A serine near the end of a helix, flanked by an arginine and a leucine, marks this site on a bacterial catechol 2,3-dioxygenase-like lactoylglutathione lyase family enzyme. The binder is a 119-residue nanobody, numbered sequentially along its chain rather than by an antibody scheme. All structures and effects on binding are computed, not measured.

Target sequence: MIEGLSHITFITRDLDKMEEVLTTILDAKKIYDSGDRTFSLSKERFFDIGGVWVAIMEGDPLSEKTYNHVAFKMGVDEYDDRLQRIRSLGLEIREGRSRVPGEGQSIYFYDYDNHMFELHSGTLEERLKRYAAG

Starting binder sequence: QVQLQESGGGLVQAGGSLRLSCAASGYIPSIISMGWYRQAPGKEREFVAAISSRGSIGYADSVKGRFTISRDNAKNTVYLQMNSLKPEDTAVYYCAAATLLGGKYNMYWGQGTQVTVSS

Structure prediction before any mutation:
């Protein structure tokens, strides 16, 4: 039986810059840092982000930006604070043009390696309730 | 605690240039980014530019190609070179510093410097 998500891995050209993204924007807690040791294909670091294991590995990242993304849950009043944090690191933001009532808010951004992330304040239950109402 | 002192604002004709400076003092090691925001009368404060401690730079779309942010790490100072100024660039410009210490994110603000672009 599949028991859920184990972890997500991102390939980054610069582990220090990627760690700064995760810690500043996503409240990541570093769990493991390989340093110069390579027990895997390359240098790597592990983080806990809201109970999810996120790994980053040194390597050649995505060659282009796409809409493929991972969404992390943020609190309902976090939009302005998280936007400010993303801007502080010089990252590209894909702000939605509108906020749909009952669906929460979203911020989409790219890290330095073309990975798209979403910060989202809504829940699946809230989304389905809104869809059923109208 | 971080303190920020801006300088370099003033009155300039459209098409002209100004260079803003912002010096940081206090607990410098926690600073992960410095940058500029601006606020025109009756409008919300808006992002202009930022440079991270690791050298990554971002600009608002409205200023790309006209403004350049740079940093002198030896002096803990960031600069905003503003070229091809337009009347719509008229605002109070605020220096900002973002810090991350023990997992806590904070934003610190300068007092602001007026930039007025006459047509």
């Amino acid at each position: 039986m599949i028991e859920g998500l184990s972890h997500i891995t991102f390939i980054t050209r610069d582990l220090d810059k990627m760690e700064e993204v995760l810690t500043t924007i996503l409240d990541a807690k570093k769990i493991y840092d390989s340093g110069d040791r390579t027990f895997s294909l390359s240098k790597e670091r592990f983080f806990d982000i809201g109970g999810v294991w996120v790994a980053i590995m040194e390597g050649d990242p995505l060659s282009e930006k796409t809409y493929n993304h991972v969404a992390f849950k943020m609190g309902v009043d976090e939009y302005d604070d998280r936007l400010q944090r993303i801007r502080s690191l010089g990252l590209e933001i894909r702000e939605g043009r509108s906020r749909v009532p009952g669906e929460g808010q979203s911020i989409y951004f790219y890290d330095y390696d073309n990975h798209m992330f979403e910060l989202h304040s809504g829940t699946l239950e809230e989304r389905l309730k809104r869809y059923a109402a109208g | 605690q971080v303190q920020l002192q801006e300088s370099g604002g003033g009155l300039v004709q459209a098409g002209g240039s100004l260079r803003l400076s912002c010096a940081a003092s206090g607990y410098i090691p926690s600073i992960i980014s410095m940058g500029w925001y601006r606020q025109a009368p009756g409008k919300e404060r808006e992002f202009v530019a930022a440079i991270s401690s690791r050298g990554s730079i971002g600009y608002a779309d409205s200023v790309k190609g006209r403004f350049t942010i740079s940093r002198d790490n030896a002096k803990n100072t960031v600069y905003l070179q503003m070229n091809s100024l337009k009347p719509e660039d008229t605002a109070v410009y605020y220096c900002a510093a973002a810090t991350l210490l023990g997992g806590k994110y904070n934003m610190y603000w300068g007092q602001g410097t007026q930039v007025t672009v006459s047509s």

That serine is the target's Ser88, and the binder meets it with Ser33 in CDR1 and Ala50 in CDR2. CDR2 also reaches a second target helix bearing Asp16, Lys17 and Glu20, while CDR3 touches both helices. Each mutant is built on, and compared with, the best design so far, called the parent sequence.

Following p.Ser33Val, p.Ser56Glu and p.Met107His, the binder is predicted to bind more weakly. In the parent sequence, Ser33 hydrogen-bonds to the backbone of target Ser88, Ser56 rests on target Tyr112, and Met107 in CDR3 lies against target Gln84. The mutant cannot be placed reliably, so its contacts are unknown and no single change can be blamed. None is kept.

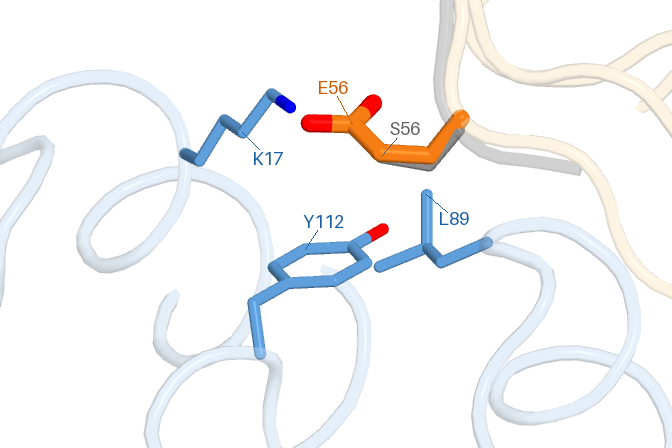
The p.Ser56Glu change is overlaid on the parent pose near target Lys17, Leu89 and Tyr112, with the old side chain gray, the new one orange and target residues blue. Each close-up shows one of several predicted models, with close polar atoms joined by dashes; the description keeps to bonds found in a majority of the models.

The p.Arg54Phe mutant's predicted engagement with the target intensifies greatly. Arg54 in CDR2 lies across target Asp16, Lys17 and Glu20 and forms a salt bridge with Asp16. Phenylalanine covers the same residues without the bridge. Its flat ring may suit the hydrocarbon portions of these side chains, and it also removes a positive charge beside Lys17. This mutant becomes the parent sequence.

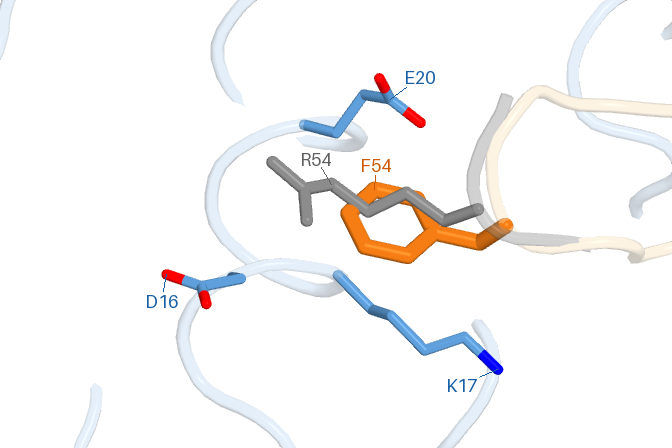
The p.Arg54Phe change is shown with target Asp16, Lys17 and Glu20.

The p.Ser56Asp mutant outperforms the parent sequence in modelled binding. Aspartate keeps this CDR2 position against target Tyr112 and adds a salt bridge to target Lys17. Gaining a charge pair while preserving the existing contact is the likely benefit. The change is carried forward.

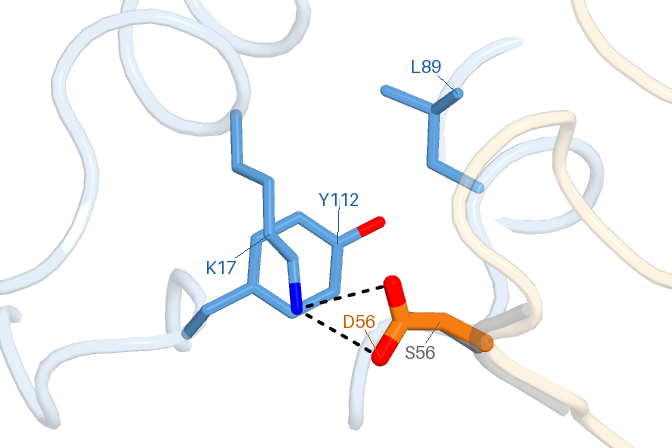
The p.Ser56Asp change is shown with target Lys17, Leu89 and Tyr112.

The p.Gly58His mutant shows far poorer predicted binding. Gly58 in CDR2 only grazes the target loop at Gly90, whereas histidine hydrogen-bonds to that residue's backbone and presses against both it and target Glu92. The added contacts do not explain the loss, though the binder may need glycine's small size or backbone freedom here. Gly58 stays.

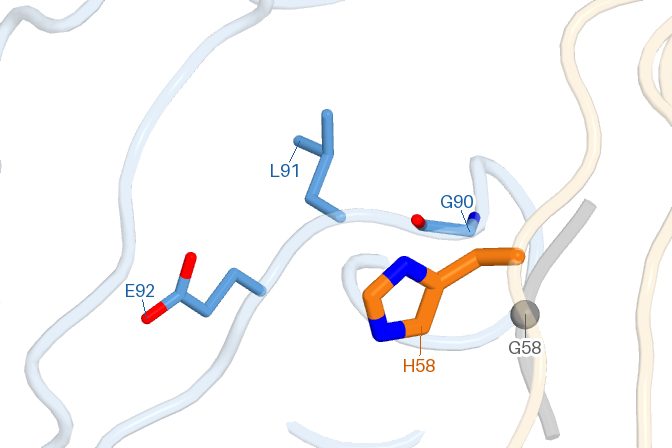
The p.Gly58His change is shown with target Gly90, Leu91 and Glu92.

Under p.Ile32Val, the computed affinity hardly moves. In the current parent sequence, Ile32 in CDR1 sits against target Glu20 and Thr24. Valine, one carbon smaller, only brushes those residues and target Leu89, which suggests that isoleucine's closer fit contributes little. The parent sequence is retained.

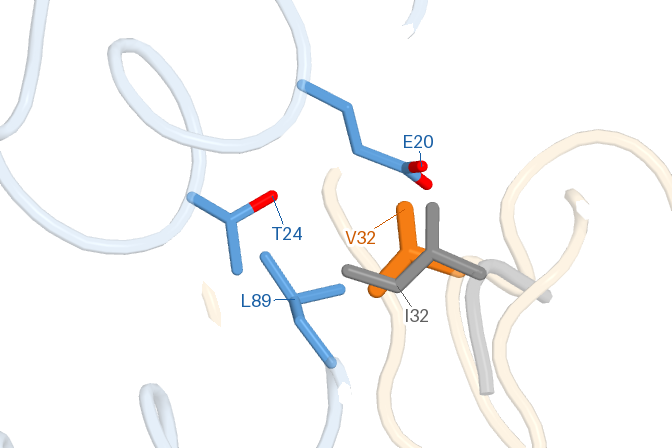
The p.Ile32Val change is shown with target Glu20, Thr24 and Leu89.

All told, the mutant combining p.Ile32Val, p.Ser33Gly and p.Ser53Arg is expected to bind more strongly. Val32 now settles against target Glu20 and Leu89. Gly33 gives up the hydrogen bond to target Ser88 and keeps only a faint contact there. In CDR2, Arg53 replaces serine's hydrogen bond to target Glu20 with a salt bridge and lies along that residue. The charge pair is a plausible source of the gain, but neither p.Ser53Arg nor p.Ser33Gly is tested alone, so credit belongs to the combination. All three changes enter the parent sequence.

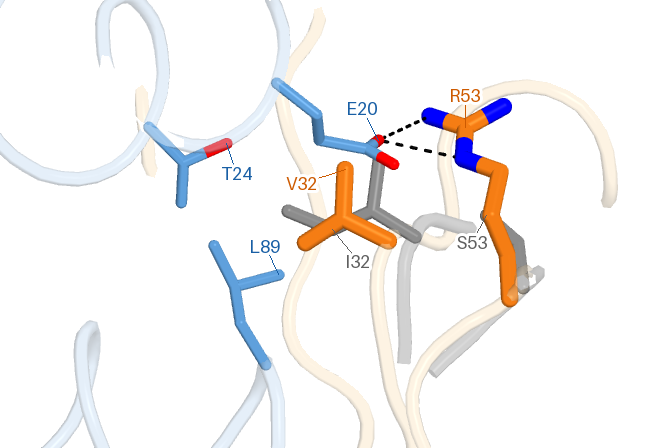
The p.Ile32Val and p.Ser53Arg changes are shown with target Glu20, Thr24 and Leu89.

Following p.Ala50Trp, p.Asp56Ser and p.Tyr105Asp, the binder is predicted to bind much more weakly. In the parent sequence, Ala50 fits against target Ser88, Asp56 pairs with target Lys17, and Tyr105 in CDR3 spans target Thr24 and Arg85. No dependable pose emerges for the mutant. Crowding by tryptophan, loss of the salt bridge and removal of the tyrosine ring could each contribute. The changes are dropped.

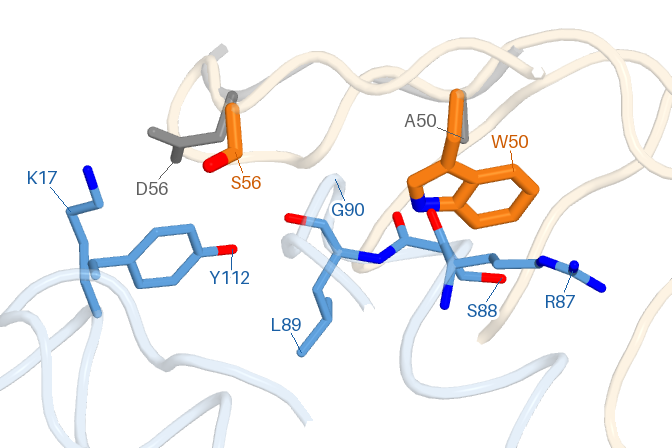
The p.Asp56Ser and p.Ala50Trp changes are overlaid on the parent pose near target Lys17, Ser88, Leu89 and Tyr112.

The p.Val32Pro mutant's modelled engagement remains about steady. Valine touches target Glu20 and Leu89, while proline keeps only Glu20. This part of CDR1 appears to tolerate both a lighter contact and a more constrained backbone. Val32 stays in the parent sequence.

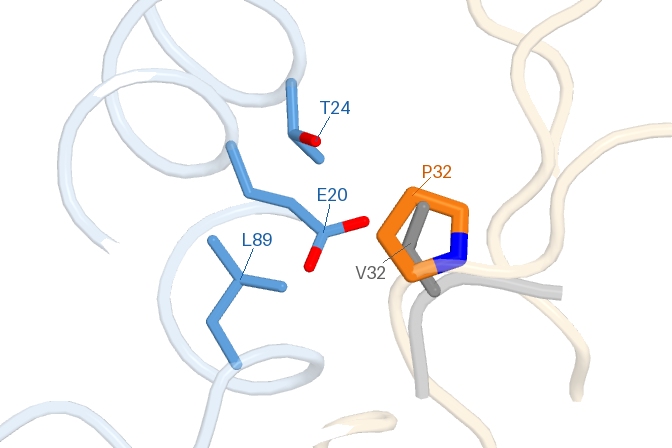
The p.Val32Pro change is shown with target Glu20, Thr24 and Leu89.

The p.Ser52Met mutant underperforms the parent sequence by a wide margin in predicted binding. Ser52 in CDR2 is tucked against target Leu89, and with methionine the binder's position becomes uncertain. Although methionine is chemically a good partner for leucine, there is probably too little room for its longer side chain. Ser52 is kept.

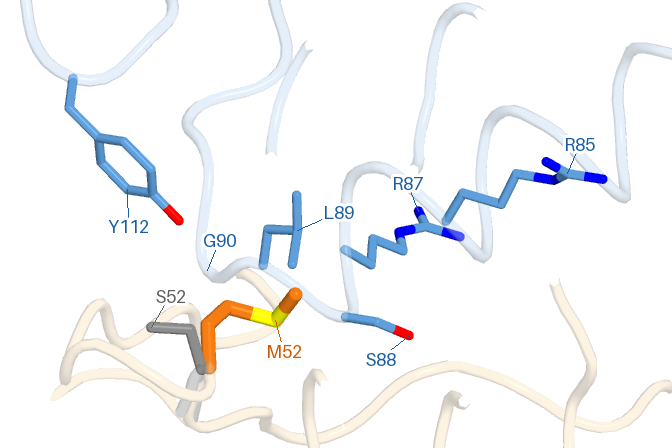
The p.Ser52Met change is overlaid on the parent pose near target Ser88, Leu89, Gly90 and Tyr112.

The p.Met34Ser mutant shows essentially unchanged computed binding. Both methionine and serine make only marginal contact with target Ser88. This CDR1 side chain usually points into a nanobody's core, so it may matter more to folding than to the interface. The change is not adopted.

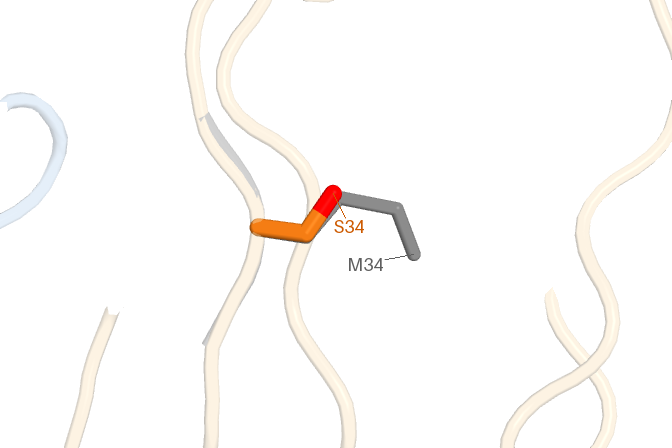
The p.Met34Ser change is shown with no target residue near enough to draw.

Under p.Ile57Asp, the predicted affinity stays about level. Isoleucine at this CDR2 position merely skims target Gly90, as does aspartate. Exchanging a hydrophobic side chain for an acid seems to cost little where there is so little contact. The parent sequence stands.

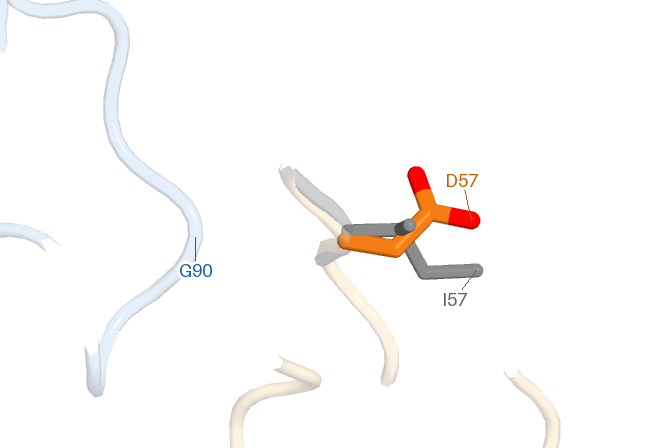
The p.Ile57Asp change is shown with target Gly90.

All told, the p.Ile57Arg mutant is expected to bind much as the parent sequence does. Arginine, like isoleucine, has only a glancing contact with target Gly90. Tolerance of either charge suggests that the side chain faces away from the target. Ile57 remains.

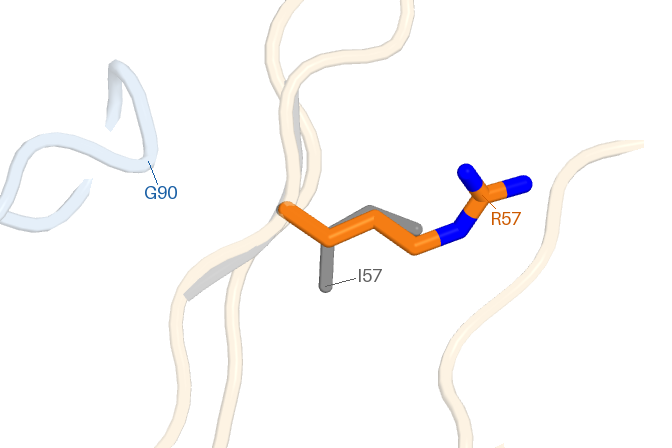
The p.Ile57Arg change is shown with target Gly90.

Following p.Gly33Leu, the binder is predicted to bind far more weakly. Gly33 lies just within reach of target Ser88, and the leucine mutant yields no trustworthy arrangement of the two proteins. A bulky, branched side chain probably blocks close approach to the helix. That reading also fits the earlier mutant containing Val33, although it carries other changes. Gly33 is retained.

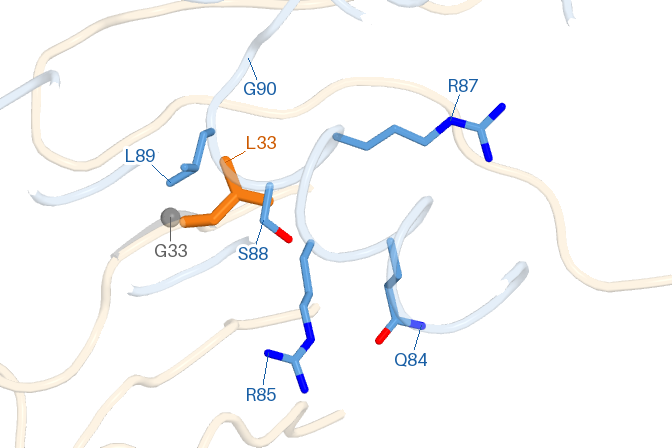
The p.Gly33Leu change is overlaid on the parent pose near target Gln84, Arg85, Ser88 and Leu89.

With p.Ser52Trp, p.Phe54Ile and p.Tyr105Ser together, modelled engagement fades sharply. The parent sequence sets Ser52 against target Leu89, Phe54 over target Asp16, Lys17 and Glu20, and Tyr105 on target Thr24 and Arg85. The mutant's contacts cannot be assigned. Bulk at position 52 is a reasonable suspect given the methionine result, but two aromatic rings are lost as well. None of the changes is kept.

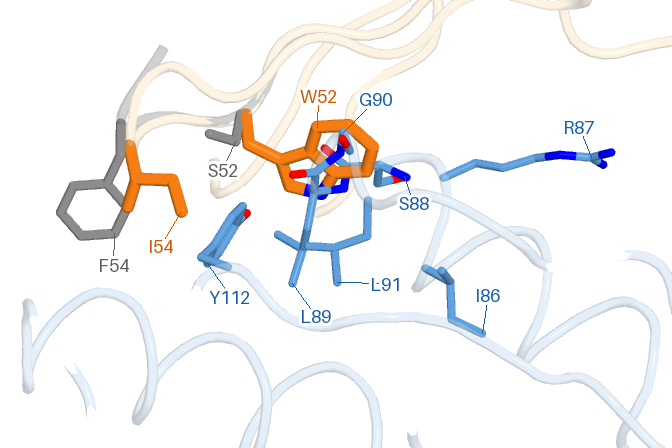
The p.Phe54Ile and p.Ser52Trp changes are overlaid on the parent pose near target Ser88, Leu89, Gly90 and Tyr112.

The mutant carrying p.Ser52Arg, p.Phe54Trp and p.Ile57Pro falls far short of the parent sequence in predicted binding. These changes replace the serine beside target Leu89, the ring over target Asp16, Lys17 and Glu20, and the isoleucine near target Gly90, and no reliable complex results. Crowding at position 52 again fits, though the larger ring or proline's effect on the CDR2 backbone could also be responsible. The parent sequence is unchanged.

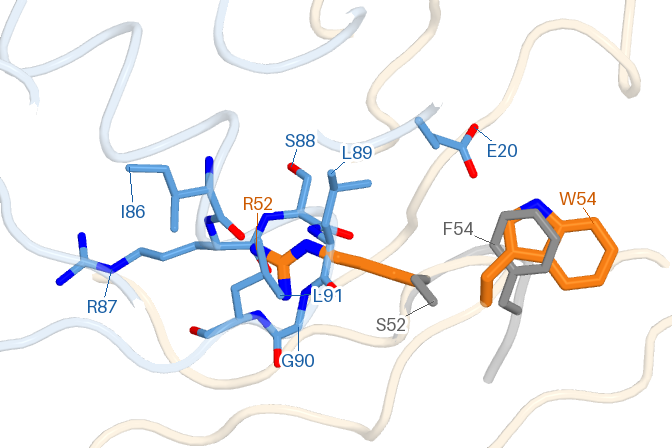
The p.Phe54Trp and p.Ser52Arg changes are overlaid on the parent pose near target Glu20, Ser88, Leu89 and Gly90.

The best design overall carries p.Ile32Val, p.Ser33Gly, p.Ser53Arg, p.Arg54Phe and p.Ser56Asp. It is predicted to bind far better than the starting design, and its interface is modelled with confidence.

Final binder sequence: QVQLQESGGGLVQAGGSLRLSCAASGYIPSIVGMGWYRQAPGKEREFVAAISRFGDIGYADSVKGRFTISRDNAKNTVYLQMNSLKPEDTAVYYCAAATLLGGKYNMYWGQGTQVTVSS

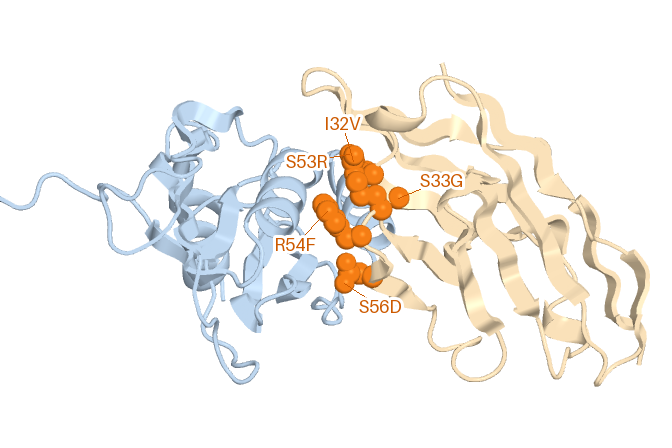
The whole final complex is shown with the target pale blue, the binder pale orange and the side chains that differ from the start as orange spheres.

Against this target, the predictions favor a CDR2 that meets the charged helix with an aromatic ring and complementary charges. Phe54 over target Asp16, Lys17 and Glu20 gives the largest gain from a single change, and Asp56 adds to it, pairing with target Lys17 beside target Tyr112. Arg53 opposite target Glu20 is favored as part of a combination with Val32 and Gly33. Framework Phe47 on target Arg87 completes the interface along with CDR3, where Leu100 meets target Thr23, Tyr105 meets target Thr24 and Arg85, and Met107 meets target Gln84. None of these four binder residues is varied alone.

Near target Ser88, Leu89 and Gly90, the predictions favor small binder residues: glycine or serine at 33, serine at 52, glycine at 58 and, less certainly, alanine at 50. Binder positions 32, 34 and 57 accept the single changes tried with little effect. The main thing to avoid is added bulk facing the end of that target helix and the loop after it, even where a larger side chain appears to make new contacts.